# Mutating a nanobody against an HMA domain

The starting design is a 122-residue nanobody that sits against the helices and neighbouring loops of its target, an HMA domain-containing protein from Candidatus Dojkabacteria bacterium.

Target sequence: MEKTIKVNGMHCNACVMLIRIELEENGFEKNIDSINLLEDNKGQVKVINIKDEDETKIISLINNLDNYEVI

Starting nanobody: QVQLVESGGGLVQPGGSLRLSCAASGFTGIILAMGWYRQAPGKQRELVARFRILAGNQYADSVKGRFTISGDNAKNTVYLQMNSLKPEDTAVYYCNAYNTRDLNTYKYDQYWGQGTQVTVSS

Backbone model:
């Protein structure tokens, strides 16, 4: 399954890397298709080959970073 | 050359306090995160606390409310204030850092210090 997750609070390449590190440390390295900056301090995380329960877990990991909010 | 240098370990009585420091030098990229892991004899290394430049701090459940991590960006240094120490906190404490290799390709490297012993005993 493929999902695009929209994220508020992303405004630089370091934000992309911090989210990437968090996902990789929690076993989702092979599931990251891309993490990209968008306009207005937003970004998107595209994930592949995930189950429905993995989407909820990924959203929680991003939100628990505190400076970022899944939209 | 890249170095992470821990200091501040030692022997302390239960209920006491220690402050660990980790100074980073020789890094050419951006240090994205610095933190502390610990390993007691016969146990796996575990995350204790992590300071991140653009995200919230992270703590193991076993240390929440007792330990505080803080960073000094001007010195590339993180501190771990350890209060209300217990015998189960006895371990070698290792500094860890994530540093950028290439911001444009989102590559990073992970680095480890050599460790500092913390012993909580009467």

All structures and outcomes here are computed predictions and may not reflect real binding. Residues are numbered sequentially along each chain, not by an antibody scheme.

In CDR1, L32 rests on target A14 and M17. In CDR2, R50 and R52 form salt bridges with target E25 and E22 respectively, while L54 to G56 meet the target segment from L65 to Y68. CDR3 lays Y98, T100, L103, Y106 and Y108 along the target's helical stretch from N13 to E25.

Each design mutates the best nanobody so far, called the incumbent, and is compared with it.

## R52Y

Binder R52 pairs with target E22 and lies against L18 and L65. According to the prediction, the R52Y variant binds better than the starting design, and it becomes the incumbent.

Tyrosine keeps both leucine contacts, adds target I21, and hydrogen-bonds to the side chain and backbone of E22. Binder R50 takes over the salt bridge to E22, and binder L32 reaches target L18 and I21, although L54 and G56 lose backbone hydrogen bonds to the target. The ring probably covers this hydrophobic patch better while leaving the glutamate with polar partners.

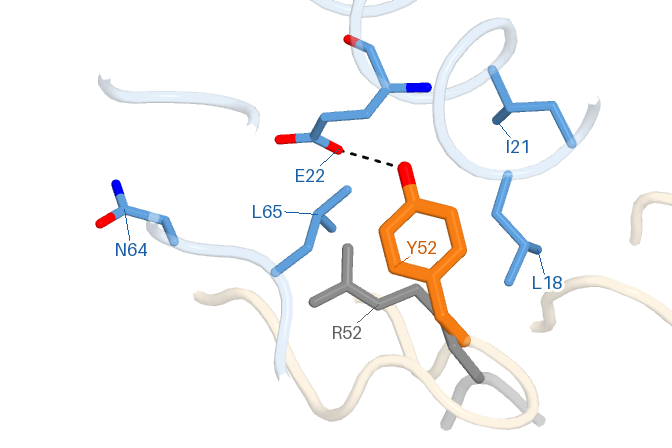
R52Y, with the old side chain in gray, the new one in orange, and target L18, I21, E22, N64 and L65 in blue. Only one of the repeated predictions is pictured each time, with dashes for its possible hydrogen bonds; the text goes by what most predictions agree on, which may be fewer bonds.

## T100F

Binder T100, a small CDR3 residue, touches target M17. The predicted affinity with T100F falls far below the incumbent's. No reliable pose emerges, so the reason is conjecture: a phenyl ring may need more room than this site offers.

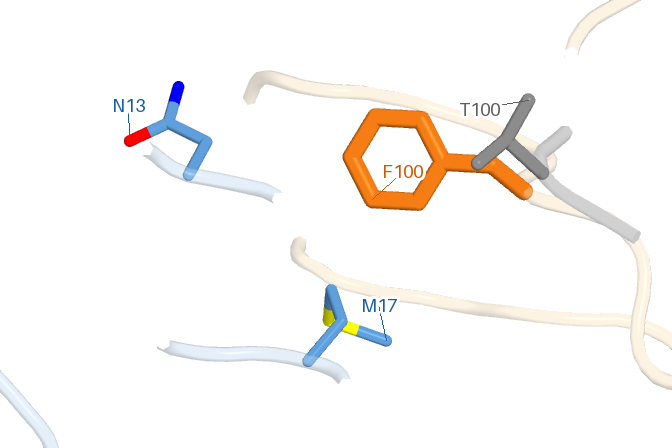
T100F beside target N13 and M17.

## Y52G

Y52G removes the side chain that contacts target L18, I21, E22 and L65. The prediction reads as a large loss for binding, and the nanobody can no longer be placed with confidence. Glycine presumably leaves the patch uncovered and may also loosen CDR2.

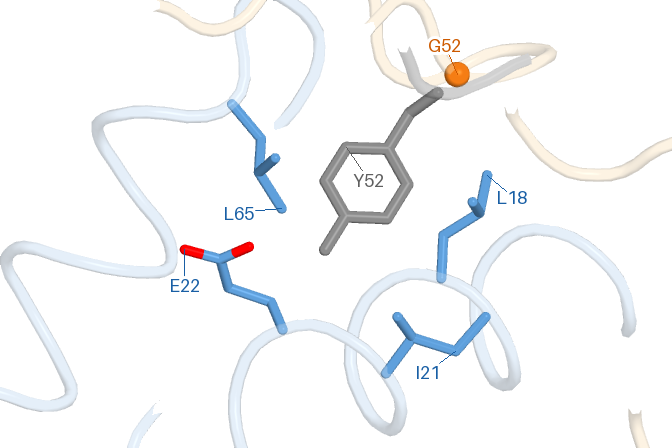
Y52G with target L18, I21, E22 and L65.

## R50E

Binder R50 forms salt bridges with target E22 and E25, and R50E reverses its charge. The prediction flags a possible large loss of affinity. The binding geometry is uncertain, but glutamate cannot replace those bridges and would bring negative charge to an acidic surface.

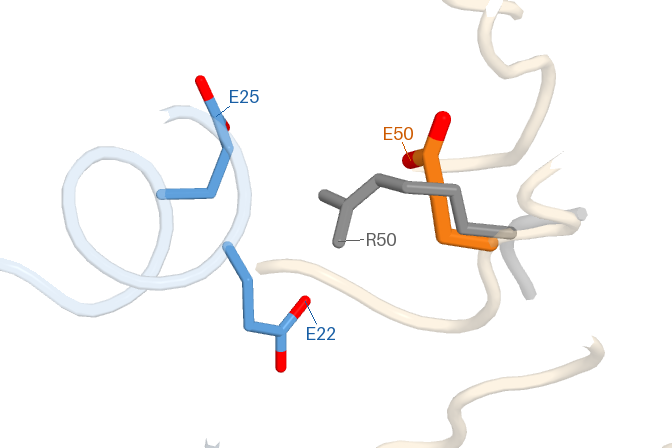
R50E near target E22 and E25.

## R50H

R50H puts histidine in place of the arginine that spans target E22 and E25. Relative to the incumbent, it is predicted to be highly detrimental to binding, and it gives no dependable pose. Histidine is shorter and mostly uncharged at neutral pH, so it is probably a poor partner for the glutamates.

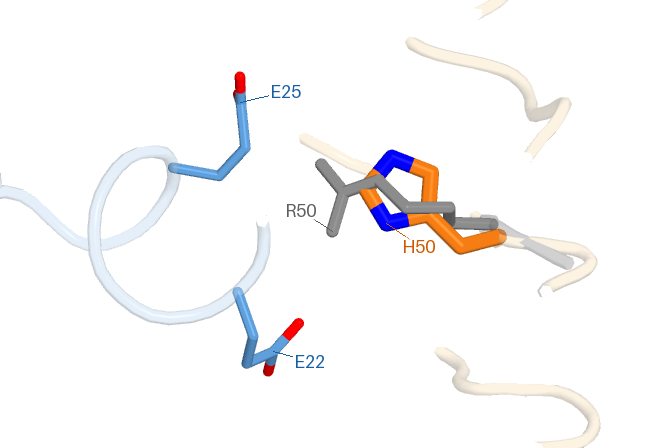
R50H near target E22 and E25.

## R101D

Binder R101 lies in CDR3 but has no persistent contact with the target. In a word, the predicted effect of R101D is neutral, and the incumbent stays. Aspartate makes no lasting contact either, which probably explains why a charge reversal is tolerated here.

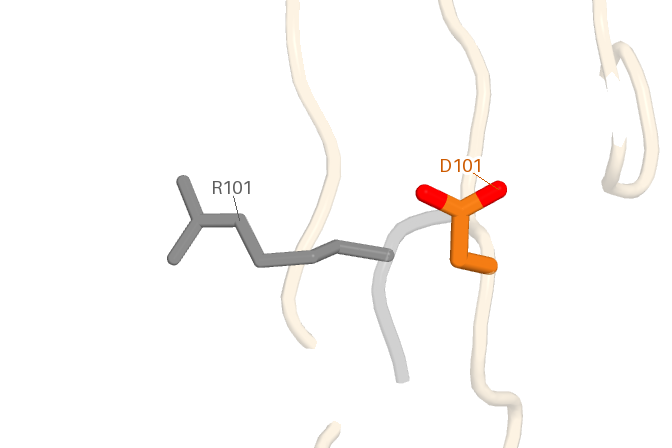
R101D, with no target residue close enough to draw.

## Y98V

Binder Y98 lies against target I21 and E25 and hydrogen-bonds to the latter. According to the prediction, the Y98V variant binds far worse than the incumbent. Its placement is unresolved, but valine has neither tyrosine's reach nor its hydroxyl, and either could matter.

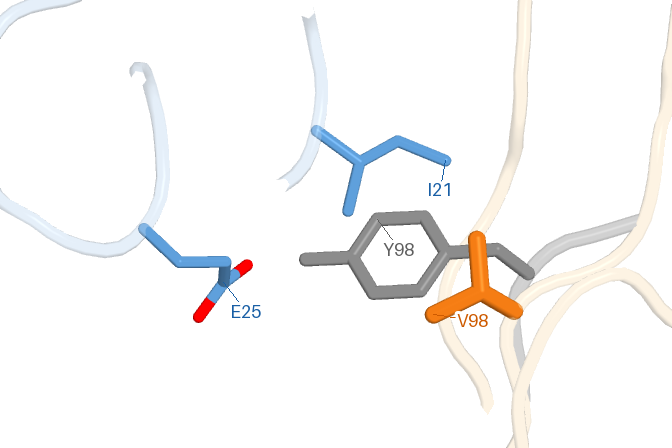
Y98V with target I21 and E25.

## Y52P

Y52P substitutes proline for the ring covering target L18, I21, E22 and L65. The computed affinity trails the incumbent's by a wide margin, with no trustworthy pose. Like glycine, proline probably cannot cover the patch, and it may also distort the backbone.

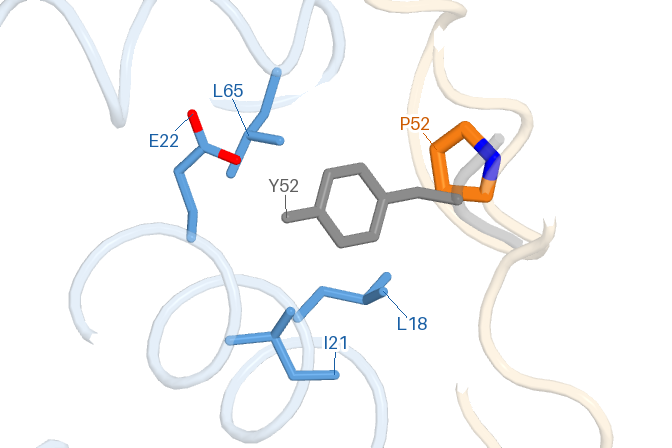
Y52P with target L18, I21, E22 and L65.

## Y106L

Binder Y106 touches target N13, V16 and M17 and hydrogen-bonds to N13. On the modelled evidence, Y106L is a gain for binding, and it joins R52Y in the incumbent.

Leucine still touches N13 and V16 but gives up M17 and the hydrogen bond. Binder L103 meanwhile trades target M17 for A14. A smaller side chain may let CDR3 settle more comfortably, though the contacts alone do not explain the gain.

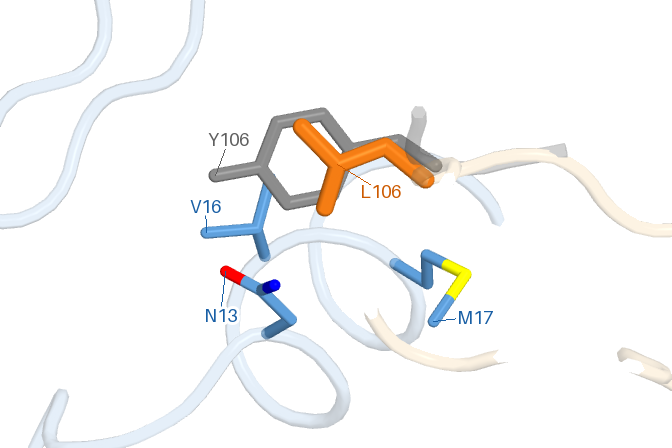
Y106L beside target N13, V16 and M17.

## G56S

Binder G56, in CDR2, only grazes target D66. The prediction flags G56S as a possible affinity gain, and it is carried forward with R52Y and Y106L.

Serine rests against target D66 and hydrogen-bonds to it and to the backbone of N64 and L65. The main-chain bond between position 56 and target L65 returns, as does the backbone bond between binder L54 and target Y68. In exchange, binder I53 loses target L18, and binder A55 loses D66 and Y68. A small hydroxyl group seems well suited to the exposed backbone where this target helix ends.

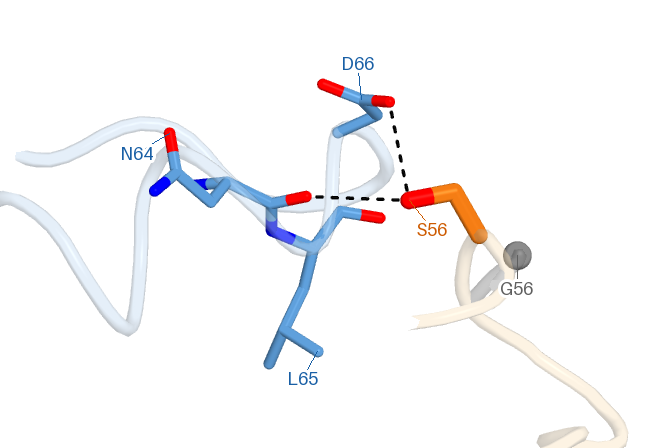
G56S beside target N64, L65 and D66.

## Y98E

Y98E introduces an acid where tyrosine meets target I21 and E25. It is expected to be strongly detrimental to binding relative to the incumbent, and no convincing pose is found. Repulsion from E25 may contribute, but valine also fares badly, so the missing tyrosine is the simpler explanation.

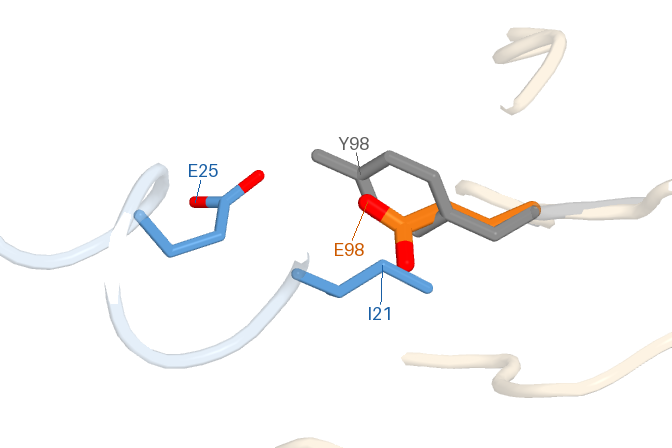
Y98E laid onto the earlier design's pose, with target I21 and E25.

## Y52R

Y52R restores the original arginine where tyrosine contacts target L18, I21, E22 and L65. In short, predicted binding is much worse.

Arginine forms a salt bridge with E22 but makes none of the hydrophobic contacts. Binder R50 loses its own bridge to E22 and its packing against E25, and binder L32 loses target L18. This suggests that position 52 is better used for covering the patch, with R50 supplying the charge.

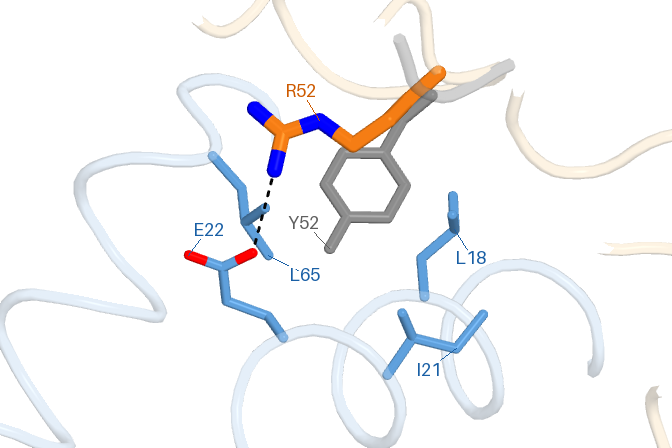
Y52R with target L18, I21, E22 and L65.

## L32M

Binder L32 nestles among target A14, M17, L18 and I21. According to the prediction, the L32M variant binds worse than the incumbent.

Methionine retains only M17. Binder L54 picks up target L18, while binder S56 loses its bond to the target's N64 backbone. Branched leucine probably fits this surface better than an equally nonpolar but more flexible chain.

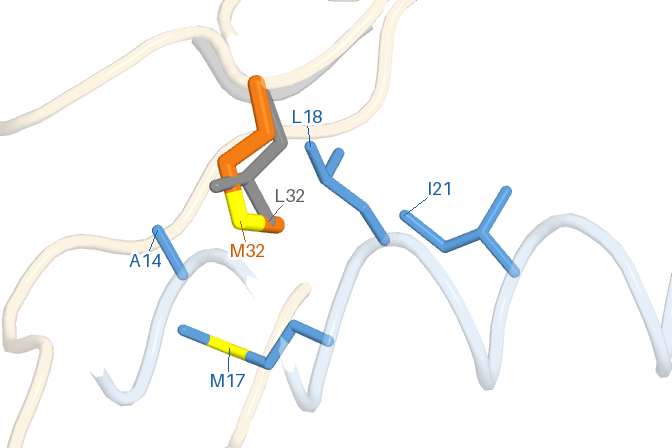
L32M among target A14, M17, L18 and I21.

## T100Y

T100Y places tyrosine where threonine touches target M17. Its predicted affinity falls far short of the incumbent's.

The ring reaches target N13 as well as M17, and binder L54, L106 and Y108 gain contacts. However, binder L103 loses target A14, L106 loses V16, and S56 loses N64. Taken with T100F, this suggests that a bulky ring displaces its neighbours, so added contacts need not mean a better fit.

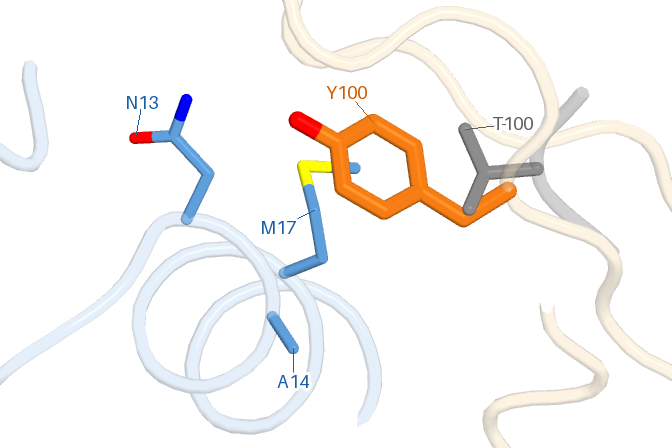
T100Y beside target N13, A14 and M17.

## R50V

R50V puts a short, nonpolar side chain in place of the partner of target E22 and E25. The computed result amounts to a large loss for binding. Valine makes no sustained target contact, and the only gain is binder L54 touching target L18. Losing the salt bridges thus appears costly even without charge repulsion.

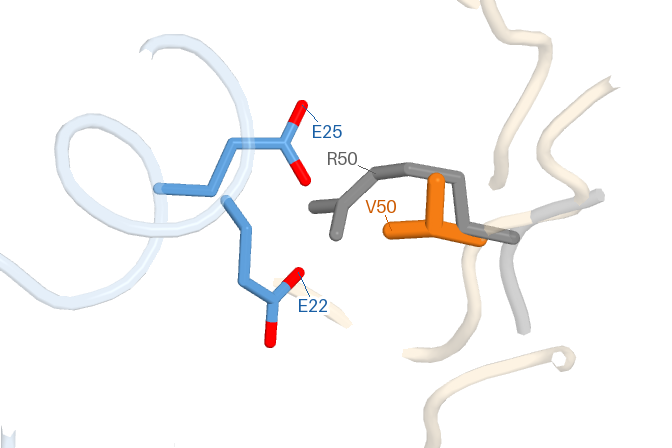
R50V near target E22 and E25.

## Y108H

Binder Y108 lies across target M17, R20 and I21 and hydrogen-bonds to E24. The prediction flags Y108H as a possible affinity loss.

Histidine keeps I21 and the bond to E24 but loses M17 and R20, and binder S56 loses its bond to target N64. The smaller, more polar ring probably covers too little of the helix.

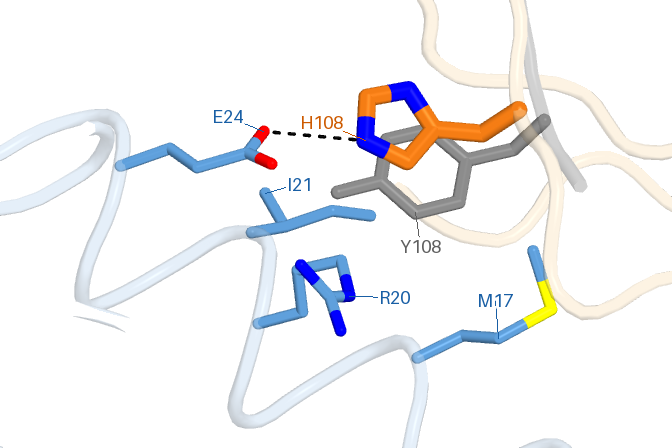
Y108H with target M17, R20, I21 and E24.

## R50D

R50D replaces the arginine bridging target E22 and E25 with a short acid. In the prediction, it is likely to be detrimental to binding relative to the incumbent.

Aspartate sits close to both glutamates, like charge against like. Binder L47 and Y52 gain contacts with target E25, while binder L32 loses L18. The new contacts may soften the loss of the salt bridges, but it is unclear why the penalty is milder than with glutamate, histidine or valine.

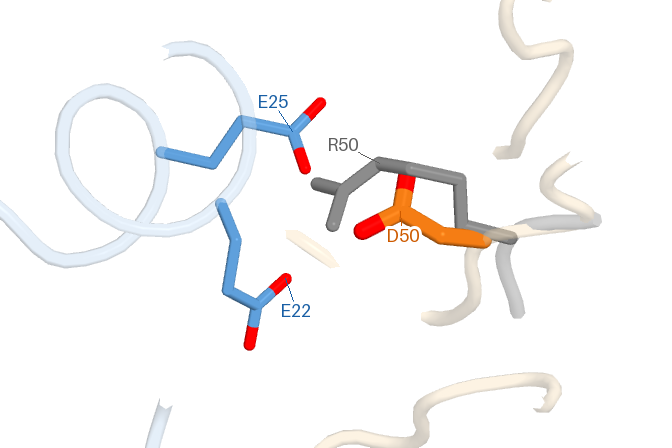
R50D near target E22 and E25.

## Y108F

Y108F removes the hydroxyl that bonds to target E24 from the ring lying on M17, R20 and I21. In a word, the predicted effect is neutral, so the incumbent keeps tyrosine.

Phenylalanine preserves the packing without the hydrogen bond. Since histidine keeps the bond yet fares worse, the ring's coverage appears to matter more.

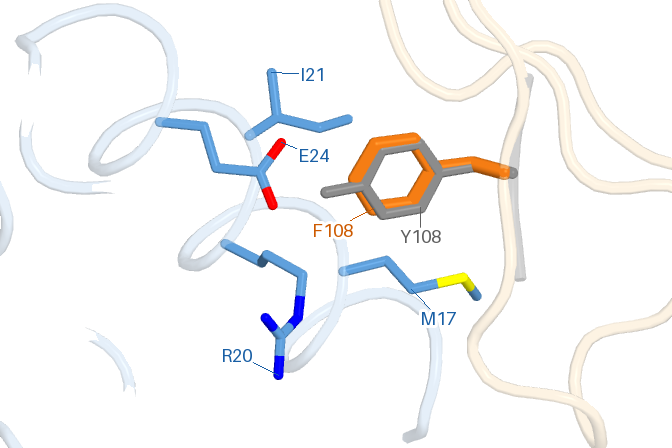
Y108F with target M17, R20, I21 and E24.

## Q58N

Binder Q58 hydrogen-bonds to the backbone of target N64 and touches L65. According to the prediction, the Q58N variant binds worse than the incumbent.

Asparagine bonds to target E22 instead, and binder S56 also loses its bond to N64. Being one methylene shorter, the side chain probably cannot reach the end of that helix.

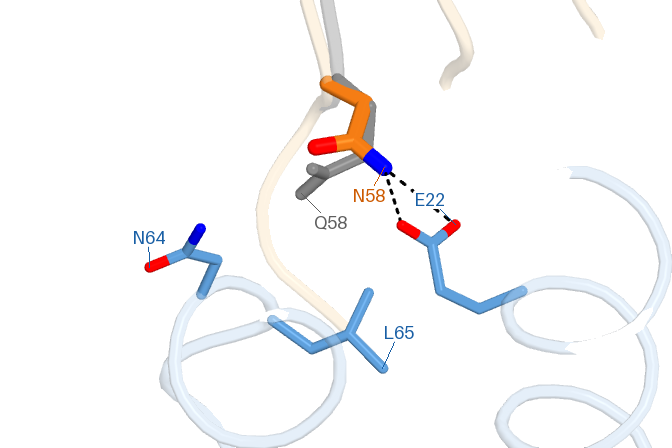
Q58N with target E22, N64 and L65.

## R52Y + Y106L + G56S

The best design overall carries R52Y + Y106L + G56S. It is predicted to bind far better than the starting design, and its interface is modelled with confidence.

Final nanobody: QVQLVESGGGLVQPGGSLRLSCAASGFTGIILAMGWYRQAPGKQRELVARFYILASNQYADSVKGRFTISGDNAKNTVYLQMNSLKPEDTAVYYCNAYNTRDLNTLKYDQYWGQGTQVTVSS

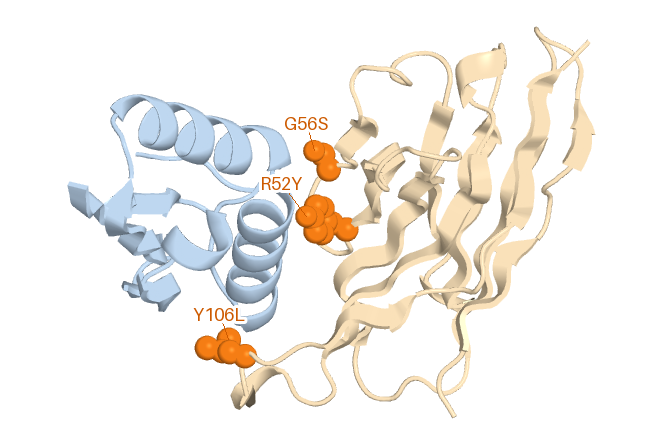
The final complex, with the target in pale blue, the binder in pale orange, and the side chains of Y52, S56 and L106 as orange spheres.

## What this target wants from a binder

The predictions favor hydrophobic cover over target M17, L18 and I21, with polar partners for the adjacent E22 and E25. On the binder, this means leucine at 32, tyrosines at 52 and 98 that both pack and hydrogen-bond, tyrosine or phenylalanine at 108, and arginine at 50 to span the glutamates. At the edges, they favor serine at 56 and glutamine at 58 for the target backbone around N64, and leucine at 106 against target N13 and V16.

They disfavor aromatic bulk in place of binder T100, acidic or uncharged replacements for R50, giving up the rings at 52 and 98, methionine at 32, and smaller side chains at 58 or a histidine at 108. Binder position 101, which makes no lasting target contact, appears to tolerate either charge.